# Substitutions in a nanobody against an archaeal phosphoribosyltransferase

Our target was a phosphoribosyltransferase from a Candidatus Bathyarchaeota archaeon.

Target sequence: MLTSNSGFEVPSWNQVYEILLELAEQIQAEGFKPDMIVGISRGGLLPARVLSDLLEVARITSVGVEFYVGIYETNSEPCLTQQIPLSILDQKVLLVDDVVDTGKSALLIKEYLSRQGVREMRFLTLYYKPWSGIRPDFYSKETSEWIVFPWEVKETLVKLEKNSEKSNESLERAISRLTGSGVSKELVDRLLKSRSKH

Starting nanobody, numbered sequentially along the chain: QVQLVESGGGLVQAGGSLRLSCAASGSLSSVVYAGWYRQAPGKQRELVAAILSNGELDYADSVKGRFTISRDNAKNTVYLQMNSLKPGDTAVYYCNLWEVLSNIIKDYWGQGTQVTVSS

Structure prediction before any mutation:
């Protein structure tokens, strides 16, 4: 369960690339040479694609994790729903996500890879949360802030609207903090304008 | 149905030791993760130590070398040995276990045990 916090971490597209370049250098410095890169859908897809280029690893795929509420359960939990379509037997795998929150998705996938006979796996994220149960082997920064990646600004606005209905912070004030943290006010205005026309 | 009960907390002087225990009441079939977390007043909850089913261990940098996580599968119990305690270790400590059922992870939390380290 995520705890609410009042701040934002807002990496730009260029900053995300710089983070991934630095992480690729760390991977190379440790001598880890993956045979395959696996992105955890959705957040891992873009970082994985960039790392495929930077590490010169053409063999890339993804694995799906969805939140599932069973017929007899009331809480949503991550569930592995898309298996890797390629054999990973005796392969060295770099598993990639954008951030590790609880670590449940990562653990599900690590257990899956182990059962499939992977030779070695390492886990990479851009950010790490202090409450995560799983620490990545490679990450740029630990933060407790709400992270707004450049590919999810609209989704963030939707979440802020929903949170404002349940919190003492107005949507207007939350948006002001978001734009003050680096999200373009023009972009926010364009995204909100499209939602209000519904 | 499944409840986790932490014990072993209390008041201790700096430099002292405590051993926390976390016992599961109920049947757990496929535990893949056990972790100890702590939360001081006004702070975010943070991971202290974790042990995975494959034996992999992880420790927060602030406790590395001082704390040791272990588990006794026969007793379905997880331990945290805390040595060289510092006032900054003062917090409520929580046990968290993860169980895999049909490709779903369910987790369980204890209610917490207070650890207070006096200077």
């Amino acid at each position: 369960m995520l705890t609410s916090n009042s701040g934002f971490e807002v990496p730009s597209w260029n900053q995300v690339y710089e983070i991934l370049l630095e992480l690729a250098e760390q991977i190379q410095a440790e001598g880890f040479k993956p045979d395959m890169i696996v992105g955890i859908s959705r957040g891992g897809l873009l970082p994985a694609r960039v790392l495929s280029d930077l590490l010169e690893v053409a063999r890339i795929t993804s694995v799906g994790v969805e939140f599932y509420v069973g017929i007899y359960e009331t809480n949503s939990e991550p569930c592995l729903t898309q298996q890797i379509p390629l054999s990973i037997l005796d392969q060295k795998v770099l598993l990639v996500d954008d951030v590790v929150d609880t670590g449940k998705s990562a653990l599900l996938i690590k257990e899956y890879l182990s059962r499939q006979g992977v030779r070695e796996m390492r886990f990479l994220t851009l950010y790490y949360k202090p409450w995560s149960g799983i620490r990545p082997d490679f990450y740029s920064k630990e933060t407790s802030e709400w992270i707004v990646f450049p590919w999810e600004v609209k989704e963030t606005l939707v979440k802020l609207e929903k949170n404002s209905e349940k919190s003492n912070e107005s949507l207007e004030r939350a948006i002001s903090r978001l734009t003050g943290s680096g999200v373009s006010k023009e972009l926010v205005d364009r995204l909100l304008k499209s939602r209000s026309k519904h | 149905q499944v409840q986790l009960v932490e014990s072993g907390g209390g008041l201790v002087q700096a430099g002292g030791s405590l051993r926390l225990s976390c016992a599961a009441s109920g049947s757990l079939s496929s535990v893949v993760y056990a972790g100890w977390y702590r939360q001081a007043p006004g702070k975010q909850r943070e991971l202290v130590a974790a042990i995975l089913s494959n034996g992999e261990l992880d420790y927060a940098d602030s406790v590395k070398g001082r704390f040791t996580i272990s588990r006794d599968n026969a007793k379905n119990t997880v331990y945290l040995q805390m040595n060289s305690l510092k006032p900054g270790d003062t917090a409520v400590y929580y046990c968290n276990l993860w169980e895999v059922l049909s490709n779903i992870i369910k987790d369980y939390w204890g209610q917490g045990t207070q650890v207070t380290v006096s200077s």

Every structure and outcome here is a computational prediction, and none comes from an assay.

## Y33I/A34M/N103G

Let's begin with the binder's Y33, in CDR1, which lay against target G133 and I134 and hydrogen-bonded to the G133 backbone. Binder A34 had no stable contact, and N103, in CDR3, only grazed the target. Given Y33I/A34M/N103G, the candidate was expected to fall far short of the starting design in binding.

It could not be placed reliably on the target. Isoleucine cannot make a side-chain hydrogen bond, which may have mattered, but three substitutions came together.

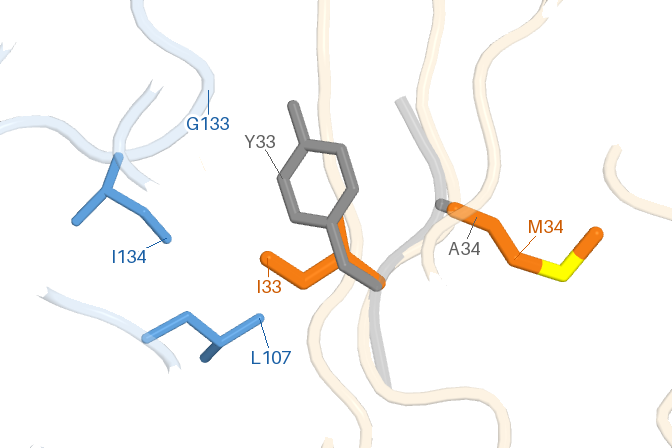
Y33I and A34M on the earlier pose, near target L107, G133 and I134, with old side chains gray, new ones orange and target residues blue. Only one of the repeated predictions is pictured each time, with dashes for its possible hydrogen bonds; some don't hold up in repeat predictions, and the text doesn't count them.

## Y33F/D58K/K106R

Here Y33 changed along with the binder's D58, a CDR2 residue salt-bridged to target R135, and K106, which brushed target E73. The calculation suggested much poorer binding.

No dependable pose emerged. Phenylalanine lacks tyrosine's hydroxyl, and lysine would face R135 with a like charge, so either could have been costly.

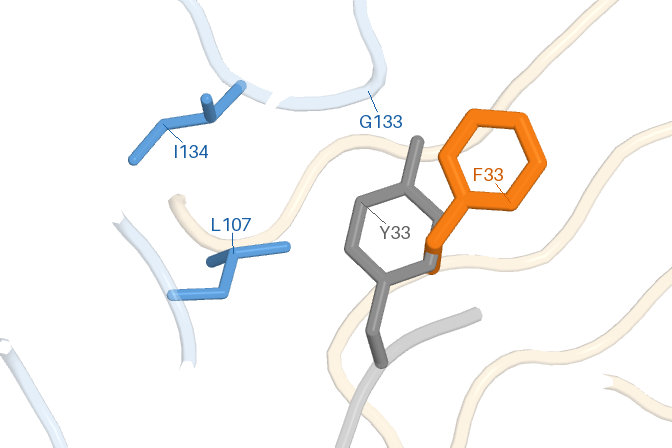
Y33F with target L107, G133 and I134.

## V32I/N103R/D107E

The binder's V32 rested on L107 and E111 of a target helix, N103 made only glancing contacts, and D107 formed a salt bridge with target K104. V32I/N103R/D107E was predicted to be unfavorable for binding.

The pose was uncertain, leaving no contacts to explain the loss.

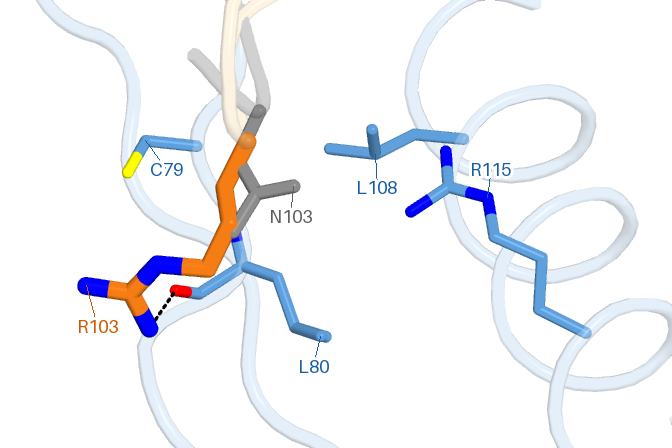
N103R with target C79, L80, L108 and R115.

## Y33V/S53N/D58S

These binder positions each had a polar partner on the target: the G133 backbone for Y33, E111 for S53 and R135 for D58. With Y33V/S53N/D58S in place, the nanobody plausibly bound far worse, according to the model.

Again there was no trustworthy pose. Perhaps disturbing all those links at once was too much. We still had the starting design.

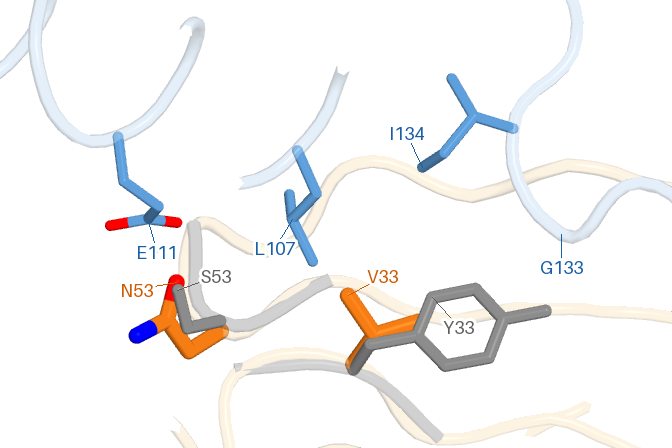
Y33V and S53N on the earlier pose, near target L107, E111, G133 and I134.

## S53R

Next, the binder was altered only at S53, the CDR2 serine hydrogen-bonded to target E111. Its predicted grip was thereby tightened, and this became the best design so far.

The arginine formed a salt bridge with E111. Pairing that carboxylate with a positive charge probably explains the gain, which came even though binder I104 lost contact with target E77.

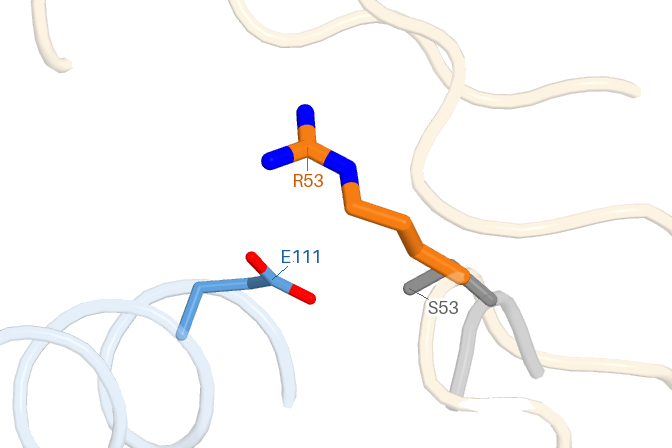
S53R with target E111.

## Y33H/I104P

In this new background, binder Y33 touched target L107, G133 and I134, while binder I104 lay on target Y68 and C79. Y33H/I104P rendered the nanobody less potent in predicted binding, and was dropped.

Histidine kept the hydrogen bond to G133 but no longer packed on L107 or I134. Proline settled against target E77, and the binder's D58 lost its salt bridge. Keeping the G133 bond was apparently not enough.

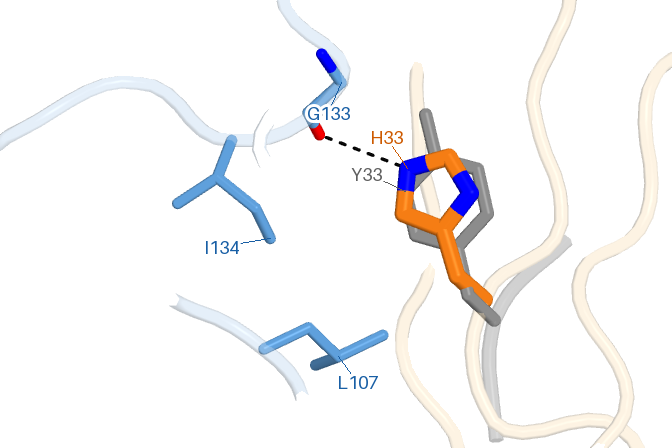
Y33H with target L107, G133 and I134.

## Y33R/D58N/Y59R

Besides Y33, this candidate replaced the binder's D58 and Y59, which held target R135 through a salt bridge and a backbone hydrogen bond, respectively. Given these substitutions, it was expected to bind less well than the best design so far.

Binder R33 retained the G133 bond and the L107 contact, but both links to R135 disappeared. Binder W98 also left target I134, and Q44 left target W131. A weaker hold along this target loop was a likely cause.

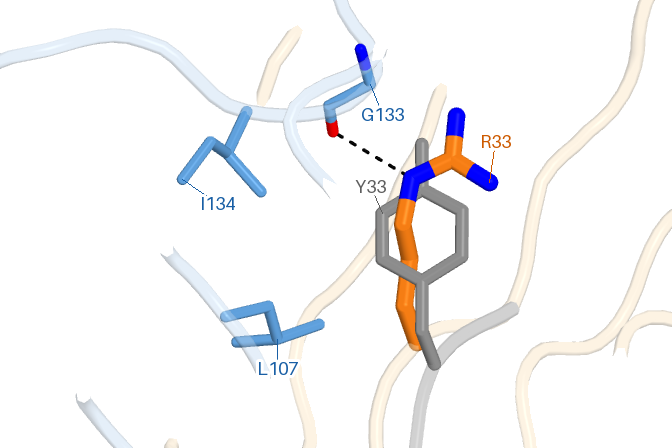
Y33R with target L107, G133 and I134.

## L52Y/R53H/D107S

The binder's L52 sat against target L107, while its R53 and D107 made salt bridges to target E111 and K104. Modelling L52Y/R53H/D107S suggested much poorer binding.

No pose was convincing. Serine is uncharged and histidine mostly so, so both bridges were probably forfeited, though the bulkier tyrosine could also have interfered.

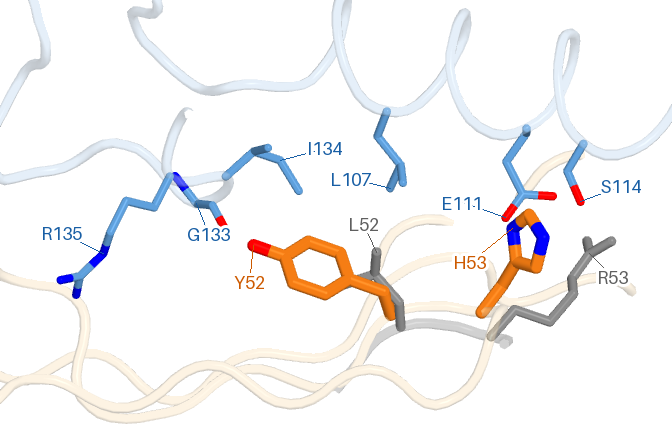
L52Y and R53H on the earlier pose, near target L107, E111, S114, G133, I134 and R135.

## I104R/I105L/K106R

Now consider a stretch of CDR3. Binder I104 touched target Y68 and C79, I105 touched the target helix at K104, L107 and L108, and K106 was salt-bridged to target E73. I104R/I105L/K106R was predicted to be favorable for binding, and was carried forward.

Binder L105 made a backbone-to-backbone hydrogen bond with target P78 and nestled against P78, K104 and L108. Binder R104 lay on target C79, while R106 only skimmed target E77. Nearby, binder V100 gained contact with target L108 and E111, and the backbone of binder S102 bonded to target R115. A better-seated CDR3 seemingly outweighed the lost contacts, including the E73 bridge, but no single substitution can take the credit.

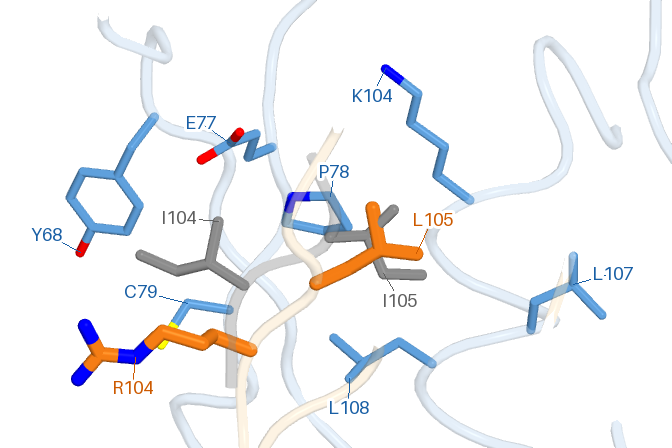
I105L and I104R with target Y68, E77, P78, C79, K104, L107 and L108.

## D58N/S102G

By this point, binder D58 had lost its salt bridge and merely brushed target S132. Binder S102 reached target R115 through its backbone. With D58N/S102G in place, the model indicated that the nanobody plausibly bound better, and we had a new best design so far.

Binder N58 hydrogen-bonded to the backbone of target G133, something an amide donor can do and a carboxylate cannot. Glycine preserved the R115 bond, and binder R106 came to rest on target E77. D58N had also appeared in a losing candidate, so its value may depend on its surroundings, or the glycine may have supplied the gain.

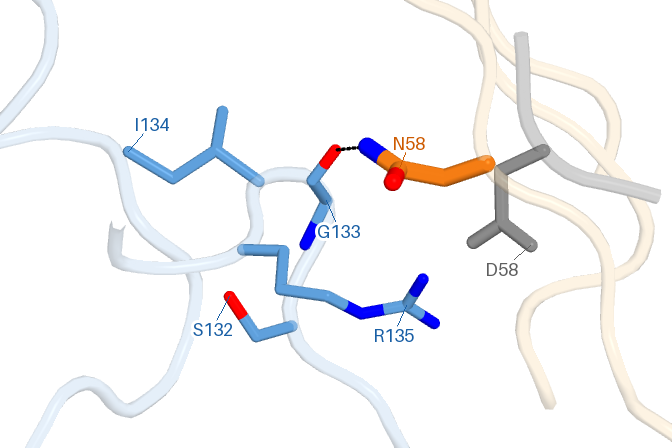
D58N with target S132, G133, I134 and R135.

## D107R

The binder was then altered at D107, which bridged to target K104, hydrogen-bonded to target N75, and bonded through its backbone to N75 and E77. Its predicted grip was greatly loosened.

The candidate had no reliable pose. Because this substitution stood alone, the loss can be assigned to it. Most likely, a long positive side chain could not replace a short acid beside the target's lysine.

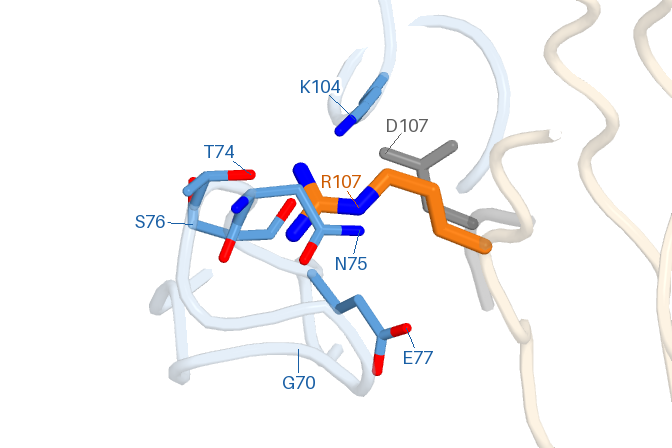
D107R on the earlier pose, near target G70, T74, N75, S76, E77 and K104.

## V32L/R53F/N103G

Binder V32 still lay on target L107 and E111, and R53 paired with E111. Binder N103 now rested on target L80, with a hydrogen bond between their backbones. V32L/R53F/N103G rendered the nanobody less potent in predicted binding.

Leucine added contact with target L108, and phenylalanine spread over target L107, K110, E111 and S114. However, the E111 bridge vanished, and CDR3 lost its bonds to target L80 and R115 and a bridge from binder R104 to target E77. Extra packing apparently could not make up for those polar links.

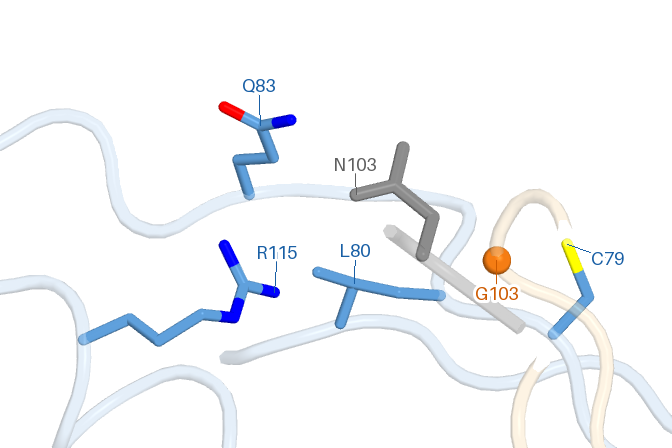
N103G with target C79, L80, Q83 and R115.

## W98D/V100I/Y108V

In CDR3, binder W98 covered target G103, K104 and L107, V100 touched target L108 and E111, and Y108 touched target I71. Given W98D/V100I/Y108V, the candidate was expected to bind far more weakly than the best design so far.

The aspartate gained a salt bridge to target K104, and isoleucine kept valine's partners. But the G103 and I71 contacts went, as did binder D107's packing on K104 and its backbone bond to target N75. Losing the aromatic rings probably cost more than the new bridge returned.

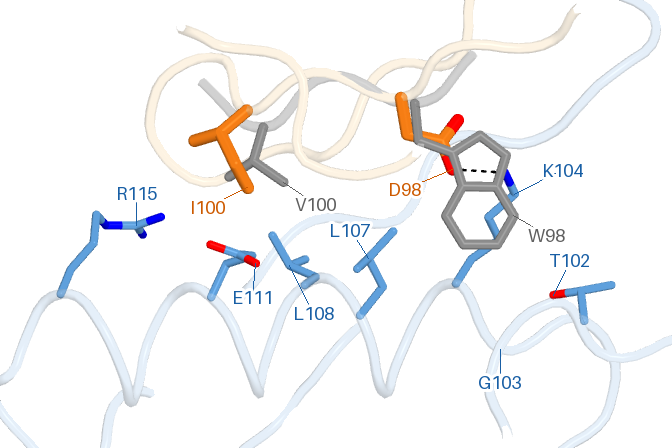
W98D and V100I with target T102, G103, K104, L107, L108, E111 and R115.

## A50P/L105P

Binder A50 hardly reached target G133, whereas L105 was bonded backbone to backbone with target P78. Modelling A50P/L105P suggested much poorer binding.

The nanobody could not be placed with confidence. Proline has no backbone NH to donate, so it may have broken the P78 pairing, though proline at 50 might also have distorted the binder.

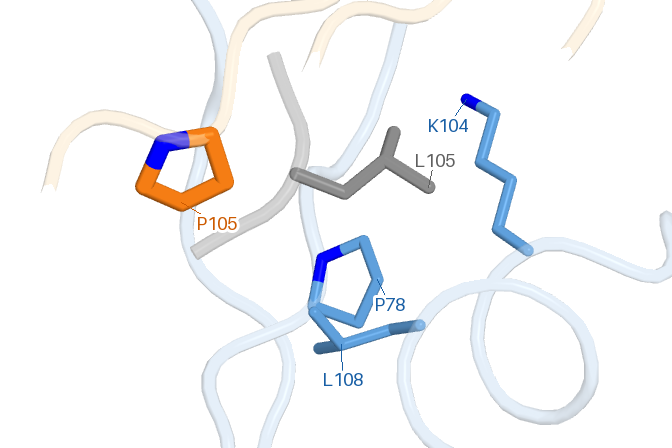
L105P on the earlier pose, near target P78, K104 and L108.

## N103L

This substitution replaced the binder asparagine that lay against target L80. N103L was predicted to be roughly neutral for binding, and was not kept.

Leucine preserved the backbone bond and packing with L80, and added contact with target Q83. The backbone therefore seemed to matter more here than side-chain polarity.

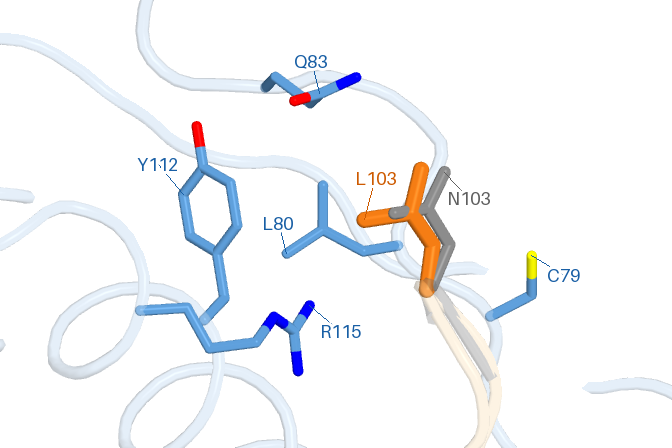
N103L with target C79, L80, Q83, Y112 and R115.

## What this target wants from a binder

The overall best design carried S53R/D58N/S102G/I104R/I105L/K106R. It was predicted to bind far better than the start, with a confidently modelled interface.

Final sequence: QVQLVESGGGLVQAGGSLRLSCAASGSLSSVVYAGWYRQAPGKQRELVAAILRNGELNYADSVKGRFTISRDNAKNTVYLQMNSLKPGDTAVYYCNLWEVLGNRLRDYWGQGTQVTVSS

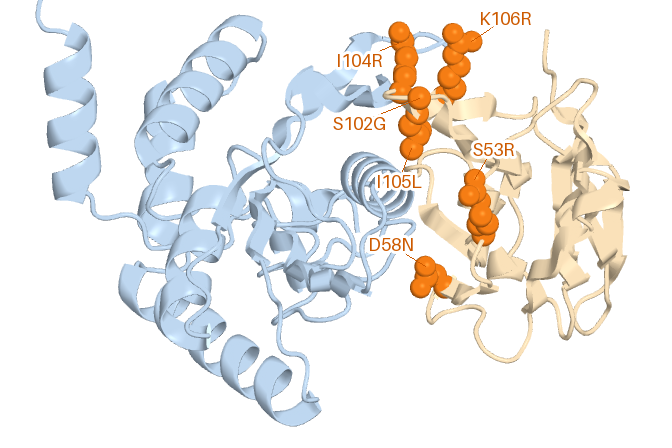
The whole final complex, with the target pale blue, the binder pale orange and side chains that differ from the start as orange spheres.

The predictions favored complementary charges on the target's helix: arginine at binder 53 for E111 and aspartate at binder 107 for K104. Those two positions had the clearest evidence, since each was changed alone. Around them, the binder's V32, Y33, W98, V100 and L105 covered target L107 and L108 with nonpolar surface.

The favored CDR3 held target P78, L80 and R115 through backbone hydrogen bonds from binder positions 105, 103 and 102, with arginines at 104 and 106 beside target E77. Binder 103 accepted asparagine or leucine, and an amide at binder 58 suited the backbone of target G133.

Above all, the predictions argued against reversing the charge at binder 107. More tentatively, because these substitutions came in groups, they disfavored replacing the binder's Y33 or R53, removing the rings at 98 and 108, and placing glycine at 103 or proline at 104 or 105.